The starting design is a 74-residue helical minibinder against a GmrSD restriction endonuclease N-terminal domain-containing protein. All structures and outcomes here come from computer predictions of the interface, not from measurements.

Target: MNRLTPKRRYYTNTKNFVISVYEAWLEDGYINMNPDYQRPLVWDTENKRMFIENLINDFPVGAIAMAKIDDGSRYEIEIVDGKQRLNAIFSFMKDEFSIAGNDDSMLYYSDFTPAEKRRFRNLGLPAIMMEESTREDRLEYFYKTNFFGVPQSEEHRQHVISLLQDEQLKNN

Starting design: MSLNLDELDEESRRIFLAVVEEGKRIYEEYLKKTSEEDAKKAVRRYVHKVLIDNGDNLLLQEFIISWVLENYRR

Folding the sequences together gives this model.
Amino acid sequence: MNRLTPKRRYYTNTKNFVISVYEAWLEDGYINMNPDYQRPLVWDTENKRMFIENLINDFPVGAIAMAKIDDGSRYEIEIVDGKQRLNAIFSFMKDEFSIAGNDDSMLYYSDFTPAEKRRFRNLGLPAIMMEESTREDRLEYFYKTNFFGVPQSEEHRQHVISLLQDEQLKNN
Amino acid sequence: MSLNLDELDEESRRIFLAVVEEGKRIYEEYLKKTSEEDAKKAVRRYVHKVLIDNGDNLLLQEFIISWVLENYRR
Repeated sequence: MNRLTPKRRYYTNTKNFVISVYEAWLEDGYINMNPDYQRPLVWDTENKRMFIENLINDFPVGAIAMAKIDDGSRYEIEIVDGKQRLNAIFSFMKDEFSIAGNDDSMLYYSDFTPAEKRRFRNLGLPAIMMEESTREDRLEYFYKTNFFGVPQSEEHRQHVISLLQDEQLKNN
Repeated sequence: MSLNLDELDEESRRIFLAVVEEGKRIYEEYLKKTSEEDAKKAVRRYVHKVLIDNGDNLLLQEFIISWVLENYRR
């Protein structure tokens, strides 16, 4: 019985790389951050700040998606999903915005001690790696992860914010 | 390099030392044929492939990245 056999197979592995590996890949020109289906950089400073703070505080951030490329270009990796998150990391490391420390101080990356910088560079950012993919596979992945589904309503968002605020008051 | 190899488990240490030896071999081979810039680039390309294959091993990645940046950055 083959009615549940997939028409297409995604050849994927989960990976976890330290931030300094992503930085090295970008610096050496091995990552394509801008495949033609990706949107422009659209996160504002608060979105970027939130992501960096979450990363530093071991919040379980979602995996980005990457694909190995063997198409004769200089790139080894294409970023299929996660352009905004990676940009937030690189922008922070370039001192483009500050984050709140645990004592509410506002810190730029350059304010970090050498030990704090080492800790940051060695944080893991999880990734789904497409070990083999066609352009159609990458487009399909992007479409299904970014456009497939029903958006949450603003009413639902406010409901959840209210529940969170109620729980925070109980813990104070 | 100020890395303490005792921090790595036995398999990770073996991999790291093998990467260092292969990197040195690649560097010397390319330096005979091309410029130092090209030789360093060849080592970094080799390291890139190793890092892809060693996803999840964060401490090993830290050791490999620290070594290559200390010795073979542009």

On the binder's second helix, Arg44 forms a salt bridge with target Asp28, His48 lies against target Trp25 and Tyr30, Leu51 meets target Val21, and Ile52 sits among target Trp25, Lys68 and Ile77. Loop residue Asp56 and third-helix Gln61 hydrogen-bond to the backbone of a target strand around Asn16, and Leu58 rests on that strand. Each mutant is made from the best design so far, the incumbent.

## Mutant 1

If Ile52 to Val with Gln61 to Ile is tested, it should come out far behind the incumbent. The binder has no reliable predicted placement. Valine shortens the reach toward target Trp25 and Ile77, and isoleucine lacks the amide that bonded to the backbone of target Asn16 and Val18. Either could be responsible.

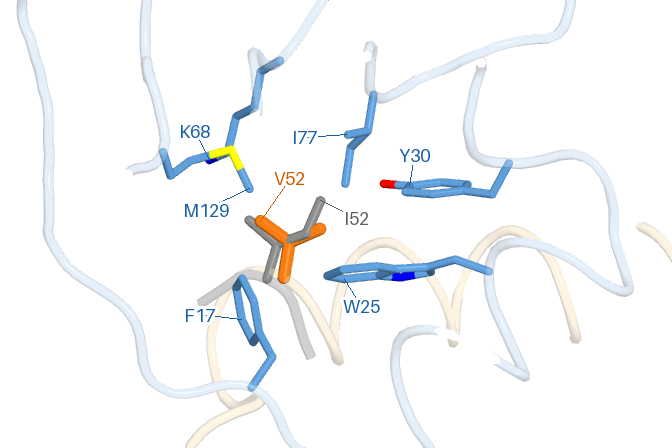
Ile52 to Val near target Trp25, Lys68 and Ile77, with the old side chain gray, the new one orange and target residues blue. Each close-up shows one of several predicted models, with close polar atoms joined by dashes; a bond that most other predictions lack is treated as absent in the text.

## Mutant 2

Against the incumbent, Gly55 to Pro, Asp56 to Ser and Gln61 to Glu likely lose heavily on binding. No dependable complex emerges. Proline restricts the loop, serine shortens a residue bonded to target Asn16, and glutamate cannot donate a side-chain hydrogen bond, so all three may disturb the strand contact.

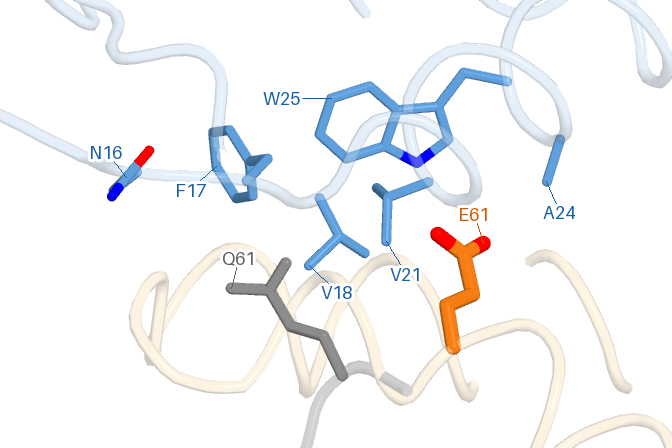
Gln61 to Glu, overlaid on the earlier pose, near target Asn16, Phe17 and Val18.

## Mutant 3

Here is the call for Leu51 to Tyr with Ile52 to Phe: predicted binding is sharply down. The docking is uncertain. Two adjacent rings may crowd the space beside target Val21 and Trp25.

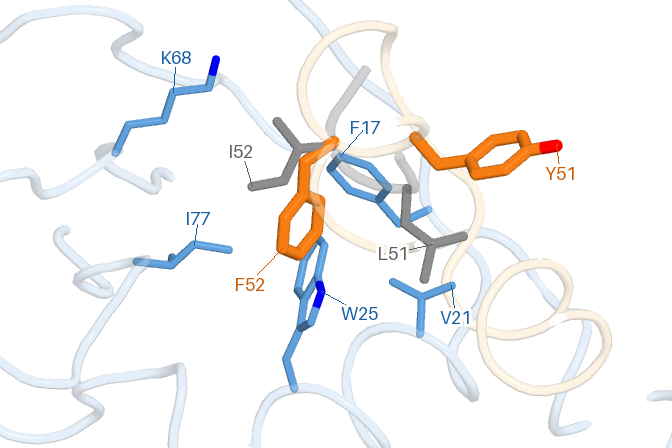
Leu51 to Tyr and Ile52 to Phe, overlaid on the earlier pose, near target Val21 and Trp25.

## Mutant 4

If Ile52 to Leu with Asp56 to Asn is tested, it should come out ahead of the incumbent. Leu52 keeps target Trp25, Lys68 and Ile77 as neighbours but drops a backbone hydrogen bond to target Lys15. Asn56 retains the bonds to target Asn16 and adds one to the backbone of target Thr14, plausibly because an amide can donate where a carboxylate cannot. Both mutations carry forward.

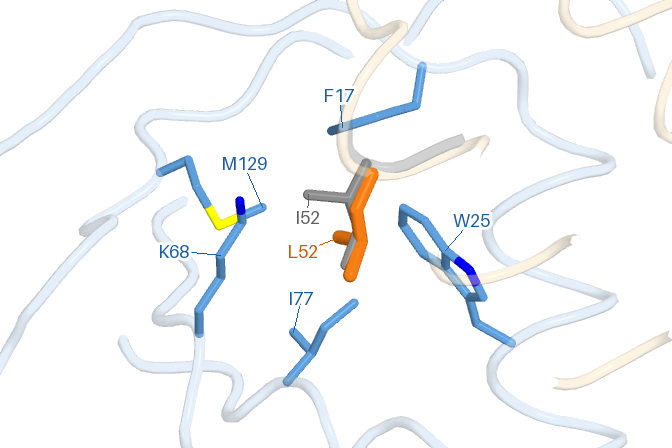
Ile52 to Leu among target Trp25, Lys68 and Ile77.

## Mutant 5

Against the incumbent, His48 to Asn with Asn56 to Gln likely loses on binding. Asn48 still bonds to target Asp28 but gives up contact with target Ala24 and a hydrogen bond to target Trp25. Gln56, one carbon longer, only grazes target Thr14 and Asn16, and Gly55 takes over the backbone pairing. The longer amide may fit the strand poorly.

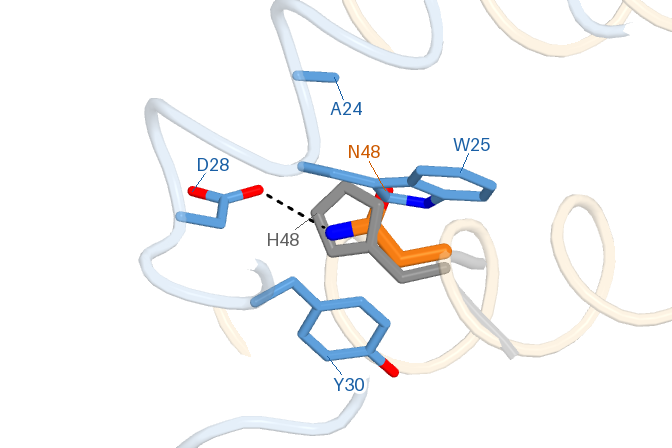
His48 to Asn beside target Trp25, Asp28 and Tyr30.

## Mutant 6

Here is the call for His48 to Met, Gly55 to His and Leu58 to Asn: predicted binding is down. Met48 touches target Trp25 and Tyr30 but loses histidine's hydrogen bonds. His55 finds no lasting partner, Asn58 trades contact with target Phe17 for a hydrogen bond to target Asn16, and Asn56 loses its backbone pairing. The cost may be shared.

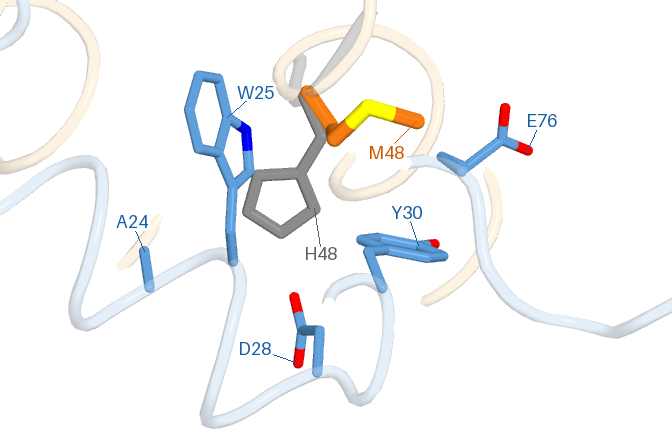
His48 to Met near target Trp25, Asp28 and Tyr30.

## Mutant 7

If Leu58 to Gln with Arg73 to Lys is tested, it should come out level with the incumbent, which stays. Gln58 leaves target Phe17, keeps target Val18 and hydrogen-bonds to target Asn16, perhaps an even exchange. Backbone pairing shifts from Asn56 to Gly55. Neither residue at 73 holds a steady contact.

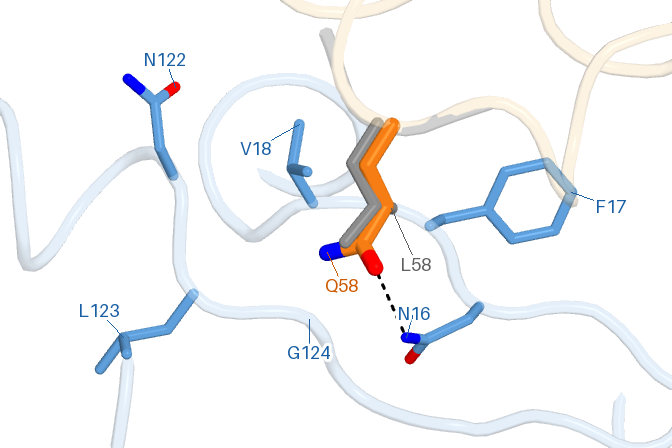
Leu58 to Gln beside target Asn16, Phe17 and Val18.

## Mutant 8

Against the incumbent, Met1 to Phe with Gln61 to Ile likely loses badly on binding. The complex cannot be modelled with confidence. Met1 had touched target Arg118, but the removal of Gln61's hydrogen bonds to the strand, shared with mutant 1, is the stronger suspect.

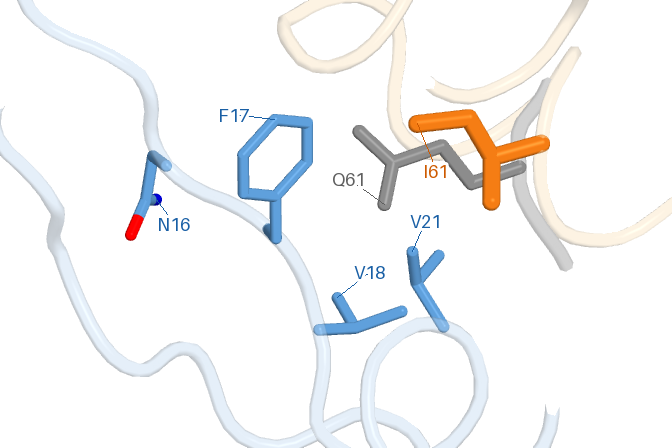
Gln61 to Ile near target Asn16, Phe17 and Val18.

## Mutant 9

Here is the call for Arg44 to Lys with Leu51 to Asn: predicted binding is far down. No convincing placement is found. Lysine keeps the charge but may pair less well with target Asp28, while asparagine puts a polar group where leucine covered hydrophobic target Val21.

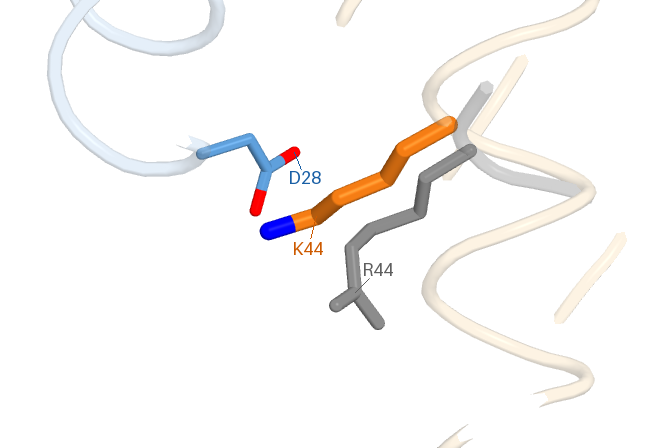
Arg44 to Lys, overlaid on the earlier pose, near target Asp28.

## Mutant 10

If Arg44 to Glu, Leu51 to Val and Arg73 to Ile are tested together, they should come out far behind the incumbent. The binding mode is unresolved. Glutamate would face a like charge at target Asp28, and valine may fall short of target Val21. Arg73 had no stable contact to lose.

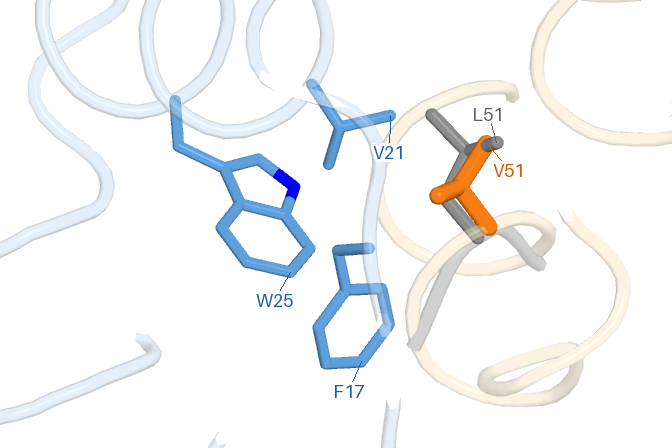
Leu51 to Val near target Phe17, Val21 and Trp25.

## Mutant 11

Against the incumbent, Asn56 to Tyr with Gln61 to Trp likely loses by a wide margin on binding. The prediction gives no trustworthy arrangement. Both amides bonded to the target strand's backbone, and bulky rings probably cannot reproduce that geometry.

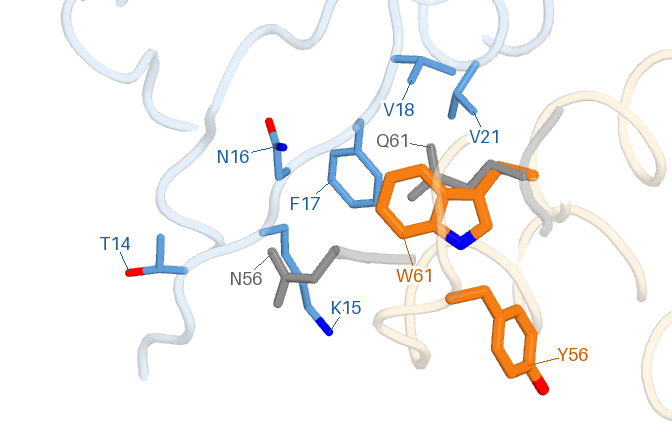
Asn56 to Tyr and Gln61 to Trp along target Thr14 to Val18.

## Mutant 12

Here is the call for Arg45 to Phe with Asn56 to Phe: predicted binding is steeply down. Again the binder's position is uncertain. Arg45 had leaned on target Tyr30, and a phenyl ring at 56 cannot supply side-chain hydrogen bonds to target Thr14 and Asn16, which may be the greater loss.

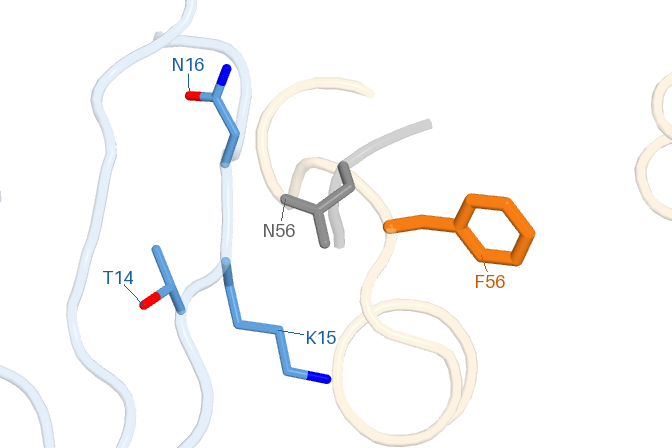
Asn56 to Phe, overlaid on the earlier pose, near target Thr14, Lys15 and Asn16.

## Mutant 13

If His48 to Asn with Glu62 to Gln is tested, it should come out ahead of the incumbent. Asn48 keeps target Trp25, Tyr30 and the hydrogen bond to target Asp28, and its bond to Trp25 now involves backbone. Gln62 bonds to target Asn122 as glutamate did, so the contacts do not clearly explain the gain. Since Asn48 also appeared in mutant 5, Gln56 looks the likelier liability there. Both new mutations are kept.

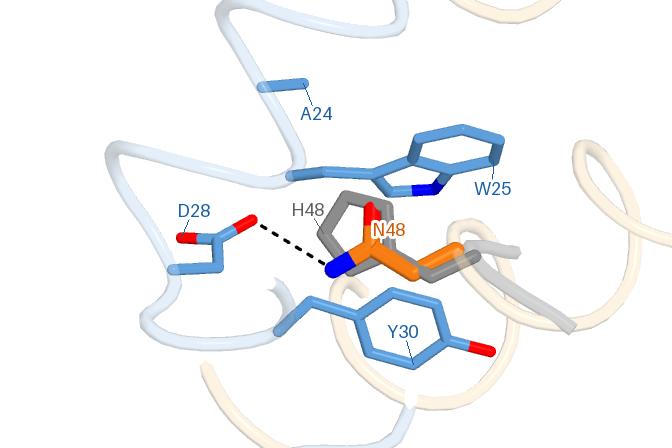
His48 to Asn near target Ala24, Trp25, Asp28 and Tyr30.

## Mutant 14

Against the incumbent, Arg45 to Met, Leu59 to Thr and Val68 to Lys likely win on binding. None of these positions had a steady target contact in the incumbent. Now Met45 rests against target Asp28 and binder Lys68 forms a salt bridge with it, while Thr59 stays free. Leu52 also reaches target Met129. Fuller engagement of Asp28 is a plausible reason, and all three mutations carry forward.

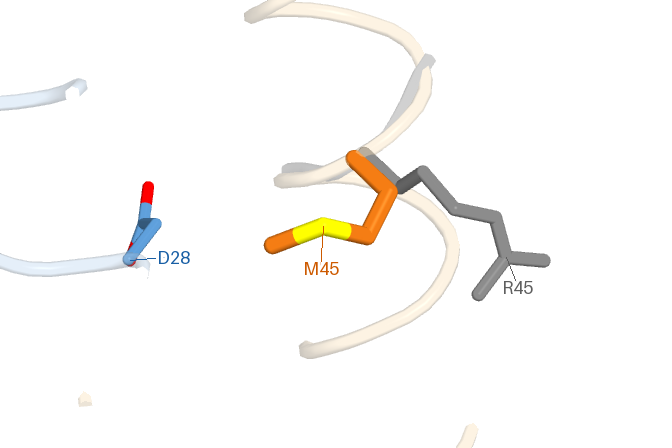
Arg45 to Met beside target Asp28.

## Mutant 15

Here is the call for Met45 to Arg, Asn48 to His and Gln62 to Arg: predicted binding is down. Positions 45 and 48 both leave target Asp28, Arg45 for target Tyr30 and His48 for target Glu76 and Ile77. Arg62 still touches target Asn122. Leu52 loses target Tyr30, Ile77 and Met129, suggesting a looser fit that a new salt bridge from Lys49 to target Glu76 does not offset.

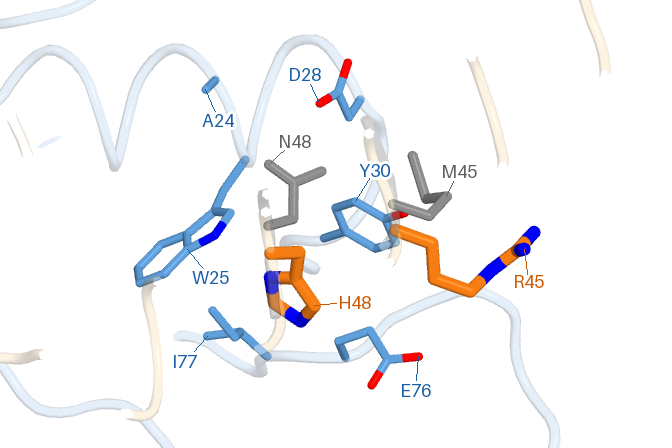
Asn48 to His and Met45 to Arg near target Trp25, Asp28, Tyr30 and Glu76.

## Mutant 16

If Leu52 to Met with Asn56 to Gln is tested, it should come out behind the incumbent. Met52 keeps all of leucine's partners. Gln56 bonds to the backbone of target Thr14 but loses the bonds to target Asn16, whose pairing passes to Gly55. As in mutant 5, glutamine seems too long here.

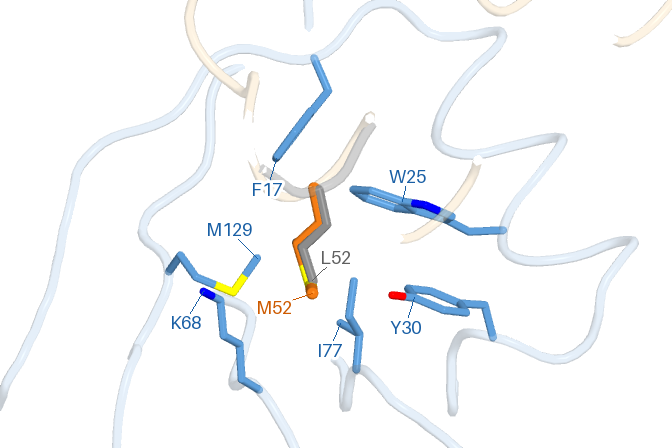
Leu52 to Met among target Trp25, Tyr30, Lys68, Ile77 and Met129.

## Mutant 17

Against the incumbent, Leu52 to Phe with Asp53 to Tyr likely loses on binding. Phe52 gains a backbone hydrogen bond to target Lys15 but loses target Trp25 and Tyr30, suggesting that the ring fills the pocket less well. Position 53 only brushes target Lys68 either way.

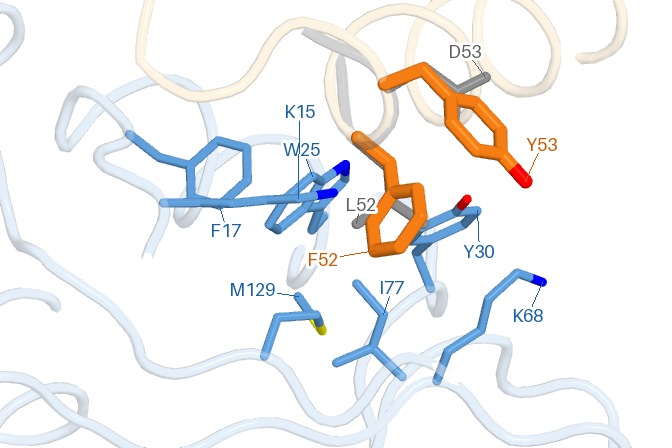
Leu52 to Phe and Asp53 to Tyr near target Trp25, Tyr30 and Lys68.

## Mutant 18

Here is the call for Arg44 to Tyr, Leu51 to Ile and Leu58 to Trp: predicted binding is far down. Tyr44 touches target Asp28 but cannot form the salt bridge. Ile51 adds target Phe17, while Trp58 leaves it, reaching target Gly124 and bonding to the backbone of target Asn16. Asn48 also loses its bond to target Trp25. The missing charge pair may contribute, though it is not isolated.

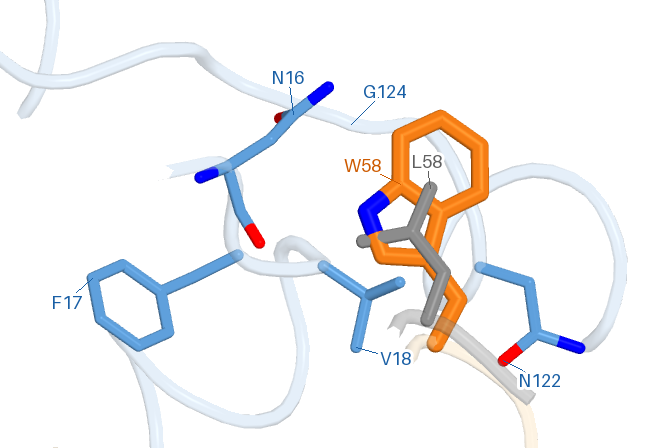
Leu58 to Trp near target Asn16, Val18 and Gly124.

## What the target favors

The best design is mutant 14, predicted to bind far better than the start, with a confidently modelled interface. It carries Met45, Asn48, Leu52, Asn56, Thr59, Gln62 and Lys68.

Final design: MSLNLDELDEESRRIFLAVVEEGKRIYEEYLKKTSEEDAKKAVRMYVNKVLLDNGNNLTLQQFIISWKLENYRR

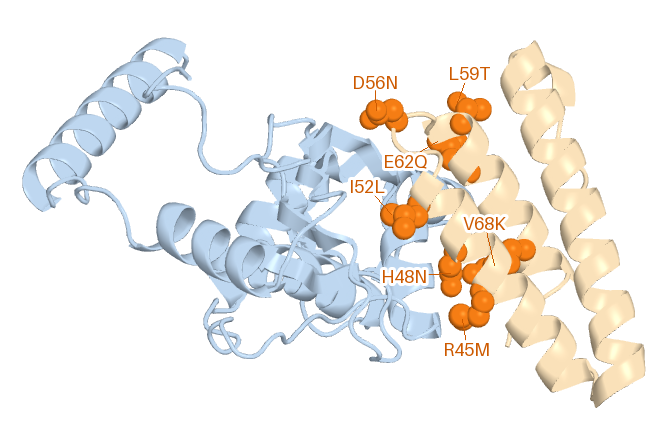
The final complex, with the target pale blue, the binder pale orange and side chains that differ from the start as orange spheres.

Mutations always came in groups, so individual preferences are inferences. Along the target strand from Thr14 to Val18, the predictions favor amides that bond to backbone: Asn at binder position 56 and Gln at 61. Leu58 covers this strand, though Gln seems tolerated there.

In the hydrophobic centre they favor aliphatic side chains: Leu51 and Ile65 against target Val21, and Leu52 among target Trp25, Tyr30, Lys68, Ile77 and Met129. Around target Asp28 they favor positive charge from binder Arg44 and Lys68, a hydrogen bond from Asn48 and contact from Met45.

The predictions argue against rings at 51, 52 or 56, glutamine at 56, and replacing Arg44, Leu51 or Gln61, since every mutant that changes one of those three falls far behind.